Our target is a DUF1127 domain-containing protein from Alphaproteobacteria.

Here is the target sequence: MAYVNSSRAASFSLADRISGFLAQFKVQMARRAVYNQTVRELVQLTDRELADLGIARVDIPTVAREAAYGK

And here is the starting binder, a nanobody, with both chains numbered sequentially: QLQLVESGGGLVQPGGSLRLSCEASGFTFDPSRVYWYRQAPGKQRELVAFILASGAKIYADSVKGRFTISRDNAKNTVYLQMNSLRPEDTAIYYCAKTAYDDGEDKRYWGKGTPVTVSS

Folding the sequences together gives this model.
């Protein structure tokens, strides 16, 4: 006879959702760290070096967002 | 002492490819601040690409889509893969690193590796 799975399935589903949420949270924290590090490194470049890359200083947040998040 | 040695330059036809290497040696290597520059005859040195500690890569608009920077931490080496080369890519290519020394950031340069794109 197949085991009744209603309450156990609910428990597994909740644990899966919590685990999935924590995994997504870790991914977002890592992307935020990439963003912050990218900003810090670009701010340290000279105006000439930024110009060589085609970046204005006002564009640094946009470039860092693309490096961290892909958009 | 930190030393940077470029290699892989040479003569190549337009549309060809070259892979440059920048090997660092010394007491400590940190690839997070390794840069590729180039200097064409009669021009100032320009920043072409660099790779961040995070692995994010930033390129000059003139080389986006054609050049790829990468690193191999086990070999203390940073690479520049150059595809679809054009005559205007002709230059001496330098790798550079900024390192904190004597209470300030100092820029260290390799000797350069010449790249000529010509038929």
């Amino acid at each position: 006879m197949a085991y009744v799975n209603s309450s156990r399935a609910a428990s597994f589903s909740l644990a899966d959702r919590i685990s999935g949420f924590l995994a997504q949270f870790k991914v977002q924290m890592a992307r935020r760290a990439v963003y912050n590090q990218t900003v810090r490194e670009l701010v340290q470049l000279t105006d000439r070096e930024l110009a060589d890359l085609g970046i204005a200083r006002v564009d640094i947040p946009t470039v860092a967002r693309e490096a961290a998040y892909g958009k | 002492q930190l030393q940077l040695v470029e290699s892989g330059g040479g003569l190549v036809q337009p549309g060809g490819s070259l892979r440059l290497s920048c090997e660092a040696s010394g007491f400590t290597f940190d690839p997070s601040r390794v840069y590729w520059y180039r200097q064409a005859p009669g021009k100032q040195r320009e920043l072409v690409a660099f790779i961040l500690a995070s692995g994010a890569k930033i390129y000059a608009d003139s080389v986006k889509g054609r050049f790829t920077i990468s690193r191999d931490n086990a070999k203390n080496t940073v690479y520049l893969q150059m595809n679809s080369l054009r005559p205007e890519d002709t230059a001496i290519y330098y790798c550079a690193k900024t390192a904190y020394d004597d209470g300030e950031d100092k820029r260290y340069w390799g000797k350069g590796t010449p790249v000529t794109v010509s038929s």

Every structure and every change in binding that follows is a computer prediction, and none has been measured in the lab.

The first mutant carries two substitutions in the binder's CDR2, L52D and A53E, and is predicted to be a weaker binder than the starting design. Originally, L52 rests against the target's T38 and E41, while A53 just grazes its Q37. The mutant cannot be placed reliably on the target, so we have no new contacts to read. Two acidic side chains near E41 plausibly repel it, though we can't separate their effects. We keep the starting design.

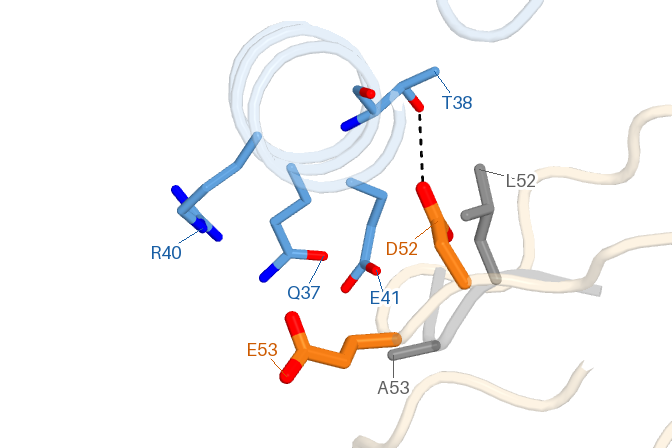
Binder substitutions L52D and A53E, with old side chains in gray, new ones in orange, and the target's Q37, T38, R40 and E41 in blue. Each close-up shows one of several predicted models, with close polar atoms joined by dashes; the description keeps to bonds found in a majority of the models.

Next comes L52A with I58L, again in CDR2, and this pair is likely an improvement. Alanine gives up most of the contact at position 52, only brushing the target's E41. L58 keeps the isoleucine's contacts with target L42 and L53 and adds V63.

The neighbors adjust too. The backbone of binder A53 now hydrogen-bonds to E41, binder Y35 and S54 settle against target L45 and Q37 respectively, and binder E46 is no longer close to the like charge of target D52. Perhaps the smaller residue lets the loop seat better while leucine covers more hydrophobic surface, but the credit belongs to the pair. This becomes the best design so far.

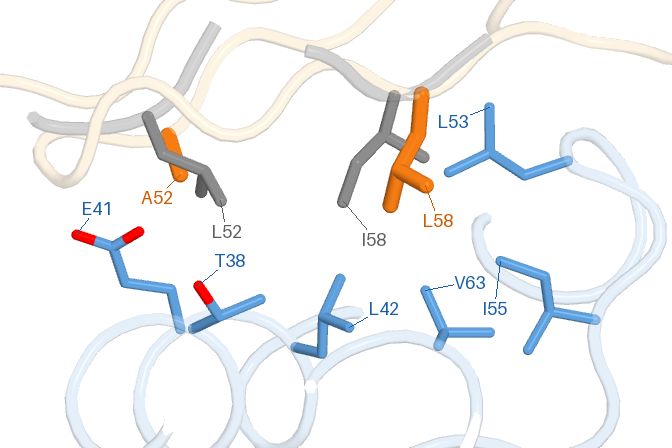
I58L and L52A, with target residues T38, E41, L42, L53, I55 and V63.

On that background we try S54I and Y59M in CDR2. As far as binding the target goes, they are predicted to be detrimental. S54 has been lying against the target's Q37 and hydrogen-bonding to its T38, while Y59 only skims target L53. No dependable arrangement emerges for the mutant. Isoleucine cannot make the serine's hydrogen bond, which may matter, but either substitution could be responsible, and we keep neither.

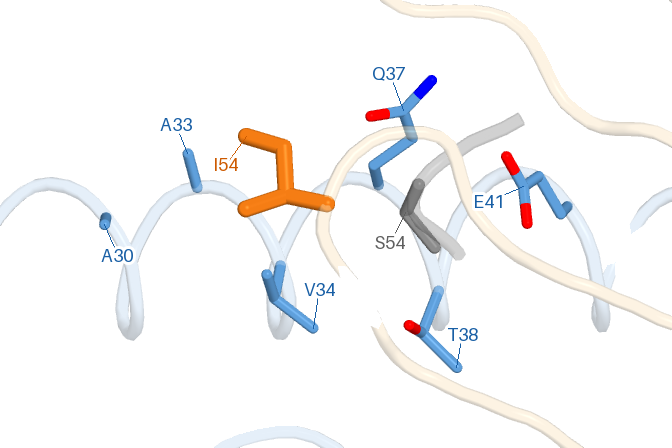
S54I, with target residues including V34, Q37, T38 and E41.

Now we put R107A into the binder's CDR3, and computed affinity decreases relative to the best design so far. The arginine forms a salt bridge with the target's E49, whereas alanine holds no lasting contact. Binder S54 also slips off target Q37, and binder E46 moves back near target D52. Losing the charge pair is the simplest explanation, and the arginine stays.

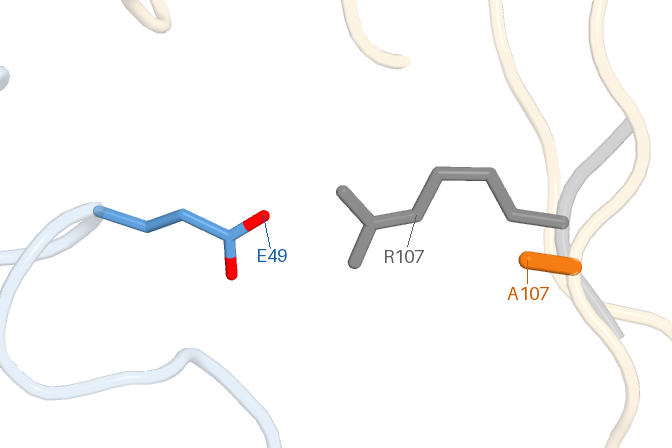
R107A, with the target's E49.

According to the prediction, L58V in CDR2 together with R107T in CDR3 makes the binder worse at holding the target. We start with L58 against target L42, L53 and V63 and R107 paired with target E49, and end with no trustworthy placement. Valine has less reach and threonine has no charge, so both could contribute. We discard the pair.

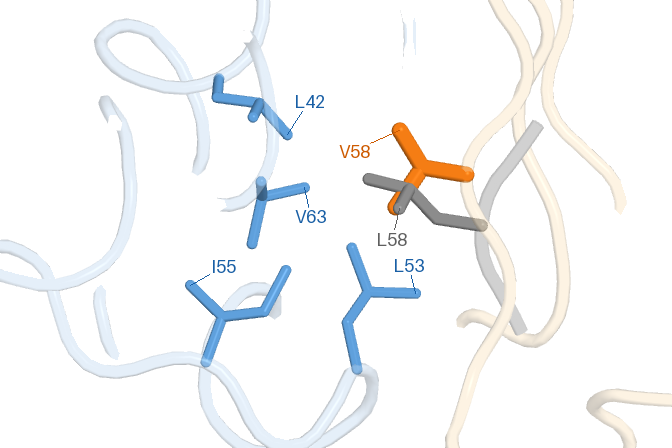
L58V, with target residues L42, L53, I55 and V63.

The K57P mutant, in CDR2, is predicted to be a weaker binder than the best design so far. K57 has no stable contact with the target and the mutant's position is uncertain, so contacts don't explain this result. Proline restricts the backbone and might disturb the neighboring binder residue L58, but that is conjecture. We retain lysine.

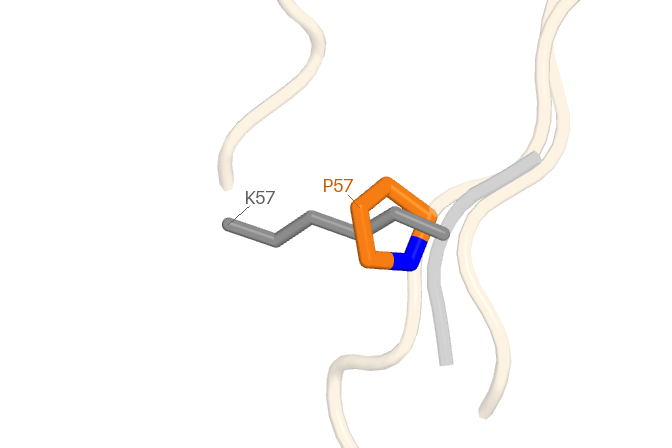
K57P on the binder, with no target residue near enough to be drawn.

D105Q, in CDR3, is likely a wash. Aspartate and glutamine alike make only glancing contact with the target's Q44. The position seems to lie at the rim of the interface, where removing a charge counts for little, and we don't carry the substitution forward.

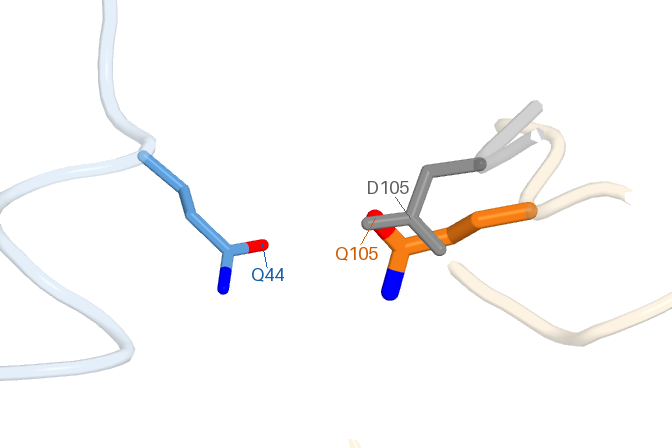
D105Q, with the target's Q44.

Back in CDR2 we have A53Q, which, as far as predicted binding goes, is neutral. The backbone hydrogen bond to target E41 survives, and the glutamine both leans on target Q37 and hydrogen-bonds to it. So extra contacts need not bring a gain. Possibly the cost of ordering a flexible side chain and stripping away its water cancels the benefit here. The best design so far is unchanged.

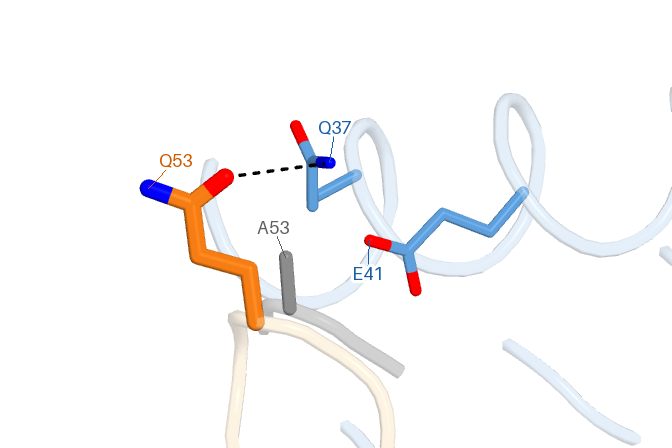
A53Q, with target residues Q37 and E41.

With A53T at the same position, computed affinity increases relative to the best design so far. Threonine keeps the alanine's backbone bond to target E41, adds a side-chain hydrogen bond to that same glutamate, and sits against target Q37. A short side chain that gives a second hold on E41 may be what glutamine fails to offer. The gain comes even though binder S54 loses its packing against Q37 and binder E46 approaches target D52. We build on T53 from here.

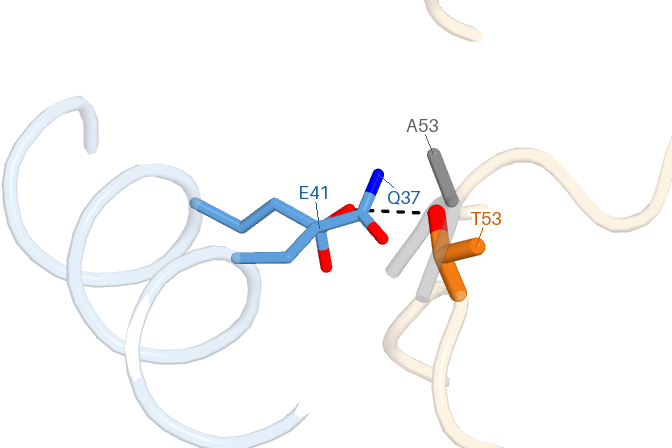
A53T, with target residues Q37 and E41.

We turn to CDR1 and R33W, which according to the prediction leaves the binder worse at holding the target. R33 lies along the target's E41 and hydrogen-bonds to the target's Q44. Tryptophan still covers E41 and even hydrogen-bonds to it, but the bond to Q44 goes, as does the one from binder S54 to target T38. New packing by binder Y37, L47 and A56, on target E49, L45 and A67 respectively, apparently doesn't compensate. We keep R33.

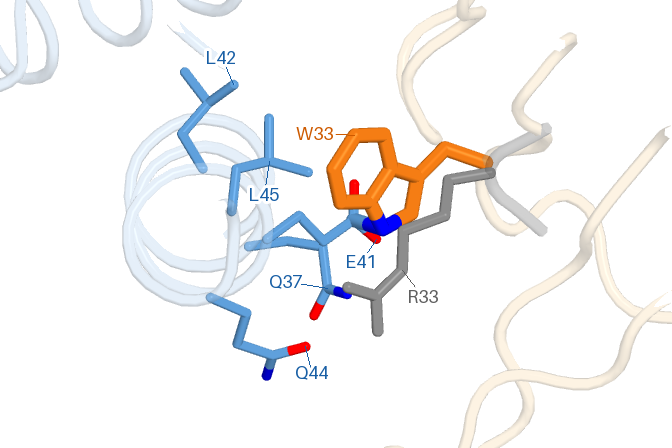
R33W, with target residues Q37, E41, L42, Q44 and L45.

The R33Y mutant is modelled as a weaker binder than the best design so far. Tyrosine maintains the packing against target E41 but drops the hydrogen bond to target Q44, and moving binder E46 away from target D52 doesn't rescue it. Taken together, the two aromatics suggest that this site values arginine's reach to Q44, and perhaps its positive charge beside E41. Again the arginine stays.

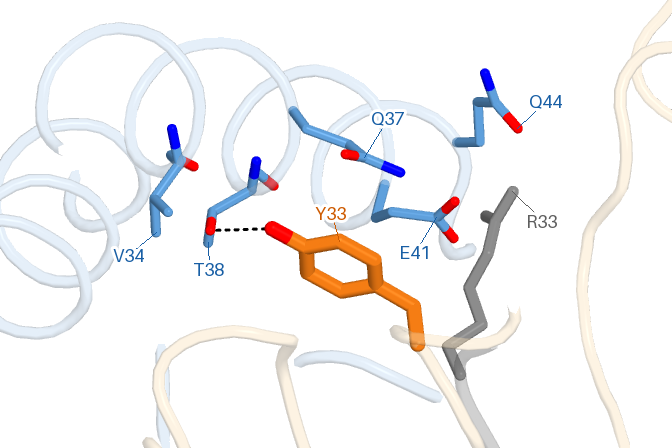
R33Y, with target residues including Q37, E41 and Q44.

R107M, in CDR3, is likely a setback. Methionine is long and flexible like arginine, yet it finds no steady partner once the salt bridge to target E49 is gone. No other contact changes, which makes this fairly clean evidence that length alone won't do and the charged tip matters. We set it aside.

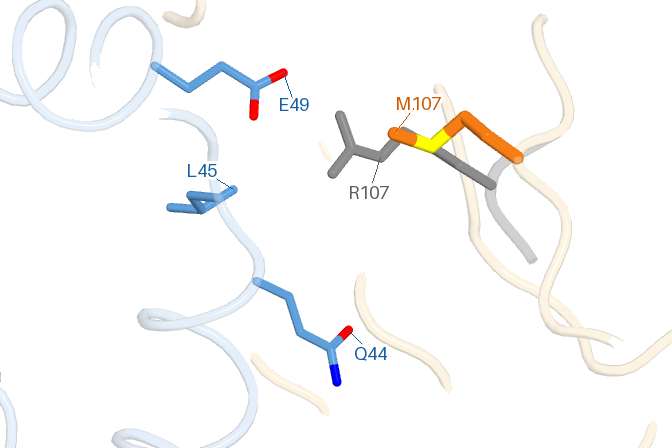
R107M, with target residues Q44, L45 and E49.

R107E reverses the charge at that position, and for binding the target it is predicted to be severely detrimental. The salt bridge disappears and glutamate makes no lasting contact in its place, although binder E46 does move clear of target D52. The drop is larger than with alanine or methionine, as we would expect if attraction to target E49 turns into repulsion. R107 remains.

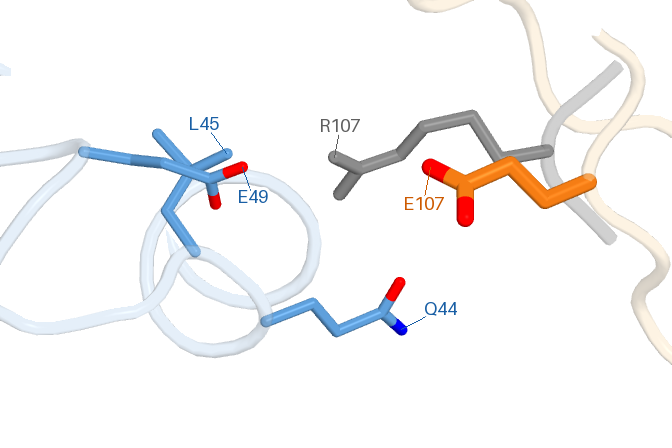
R107E, with target residues Q44, L45 and E49.

Put F50L and Y59H into the binder's CDR2, and predicted affinity falls relative to the best design so far. The F50 ring rests on the target's L42 and L53, while leucine contacts the target's L45 instead. Position 59 only brushes target L53, whether it is tyrosine or histidine. I would suspect the loss of the broad ring from that hydrophobic patch, but no mutant isolates it. Neither substitution is kept.

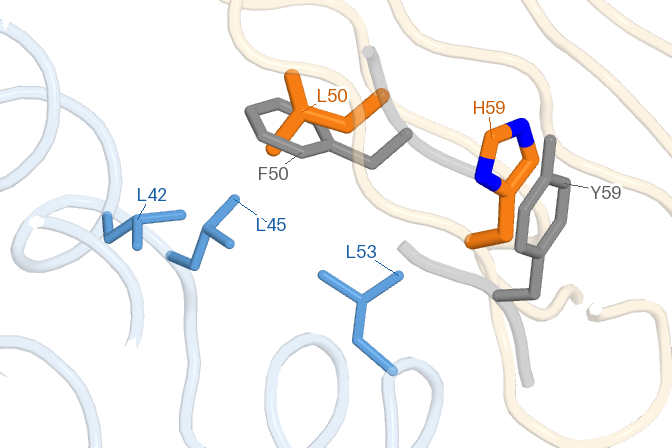
F50L and Y59H, with target residues L42, L45 and L53.

According to the prediction, L58Y in CDR2 makes the binder no better or worse at holding the target. In the current design L58 touches target L53 and V63. Tyrosine keeps both and extends to target I55, but binder S54 loses its hydrogen bond to target T38. There appears to be room for a larger side chain, with the gain and the loss perhaps offsetting each other. We stay with leucine.

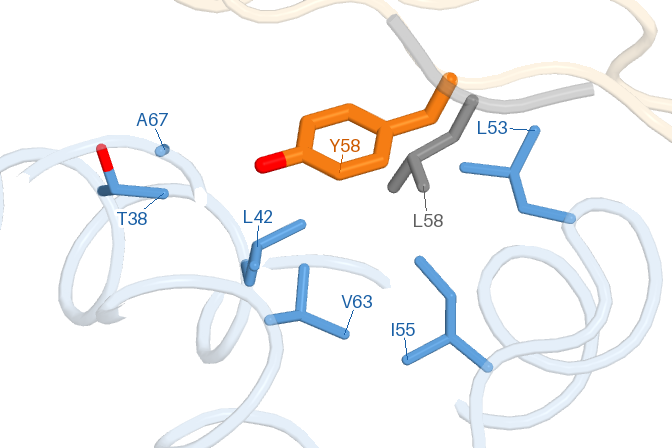
L58Y, with target residues including L42, L53, I55 and V63.

The T53H mutant, also in CDR2, is expected to bind more weakly than the best design so far. Histidine preserves the backbone bond to target E41, but trades the threonine's side-chain bond to E41 for one to target Q37. Binder A52 and S54 gain packing on E41 and Q37 respectively, and binder E46 moves off target D52, yet these don't make up the difference. As with glutamine, a bond from this position to Q37 seems worth less than one to E41. Threonine stays.

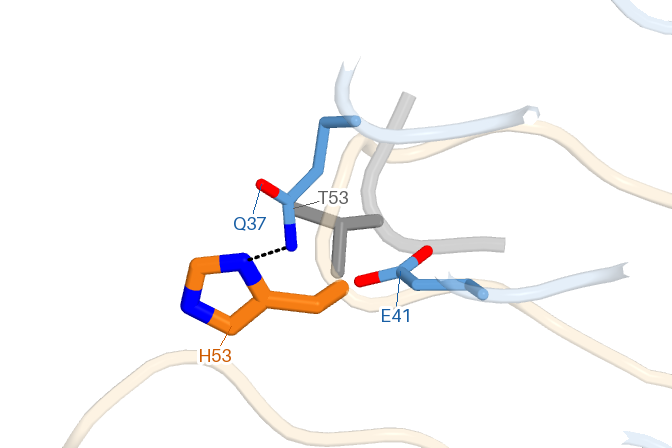
T53H, with target residues Q37 and E41.

Y59K in CDR2, combined with R107S in CDR3, is likely a major setback. Lysine skims target L53 much as tyrosine does, while serine loses the salt bridge to target E49, and binder Y37 gains packing against that glutamate. The missing bridge probably accounts for part of the drop. The contacts don't explain why it is so much steeper than with R107A or R107M, and Y59K may share the blame. We reject the pair.

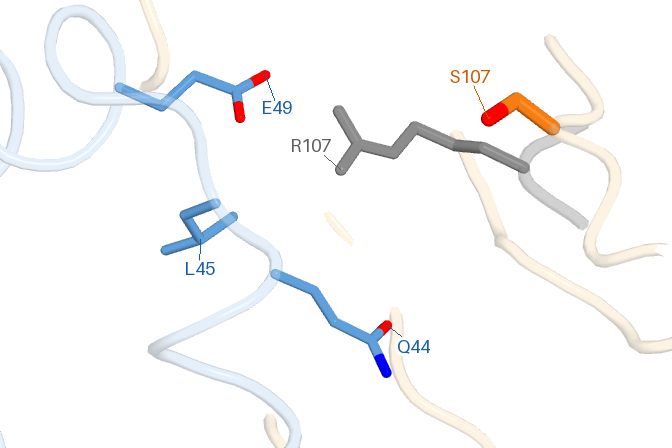
R107S, with target residues Q44, L45 and E49.

Now take S54Q in CDR2. As far as binding the target goes, it is predicted to be beneficial. Serine's contribution at this stage is a hydrogen bond to target T38. Glutamine gives that up, lies against V34 and Q37, about a turn apart on the target helix, and hydrogen-bonds to Q37. Binder E46 also draws away from target D52. The longer side chain probably helps by supplying packing and a polar partner together. This is the new best design so far.

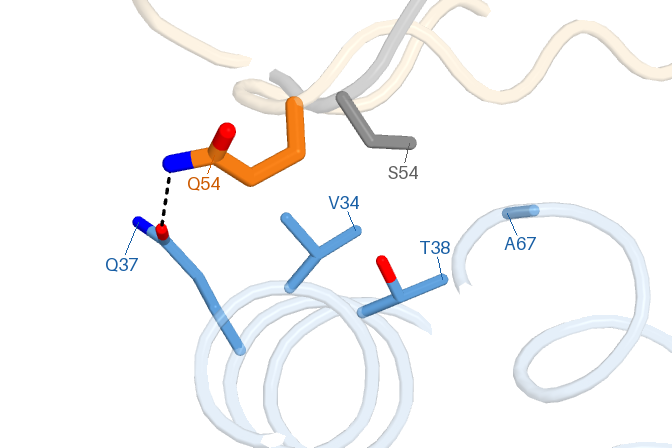
S54Q, with target residues V34, Q37, T38 and A67.

With Y35I in the binder's CDR1, computed affinity decreases relative to that design. Y35 presses against the target's L45, which isoleucine hardly reaches. Binder R33 picks up a hydrogen bond to the backbone of target E41, but that seemingly cannot replace the ring's cover over the leucine. We keep the tyrosine.

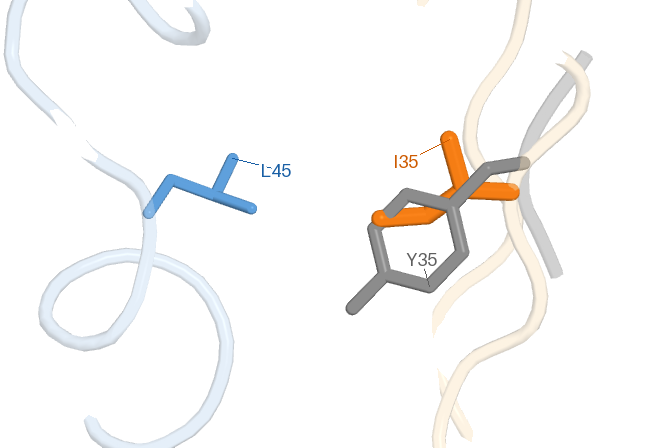
Y35I, with the target's L45.

The best design overall therefore carries L52A, A53T, S54Q and I58L. It is predicted to bind far better than the starting nanobody, although confidence in its modelled interface is only moderate.

Here is its sequence: QLQLVESGGGLVQPGGSLRLSCEASGFTFDPSRVYWYRQAPGKQRELVAFIATQGAKLYADSVKGRFTISRDNAKNTVYLQMNSLRPEDTAIYYCAKTAYDDGEDKRYWGKGTPVTVSS

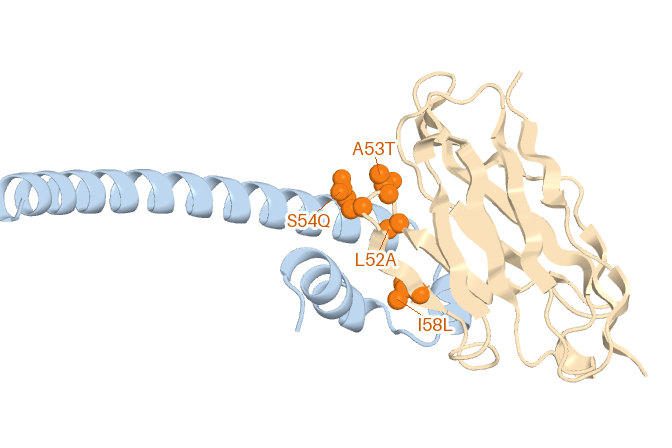
The whole final complex, with the target in pale blue, the binder in pale orange, and side chains that differ from the start as orange spheres.

So what does this target want from a binder? The predictions favor, first, a positive partner for its E49. Arginine at binder position 107 supplies it, and every mutant lacking that arginine fares worse. They also favor arginine over aromatics at binder position 33, lying along target E41 and bonding to target Q44.

Second, they favor generous cover for the target's hydrophobic L42, L45, L53 and V63. That comes from aromatic rings at binder positions 35 and 50 and leucine at 58, where tyrosine does about as well. The framework contributes too, with binder Y37 bonding to target E49, binder Q44 to target R48, and binder L47 resting on target E49, D52 and L53, though no mutant tests these.

Third, they favor well-matched polar side chains where CDR2 meets the target helix: a compact threonine at 53 to hold target E41, and a longer glutamine at 54 to span target V34 and Q37. A small alanine at binder position 52 fits alongside them, though its benefit is seen only together with I58L.

What the predictions advise against is an acid at binder position 107, histidine at 53, proline at 57 and shortening 35 to isoleucine. On the less direct evidence of paired substitutions, they also discourage acids at 52 and 53, isoleucine at 54, and giving up the ring at 50.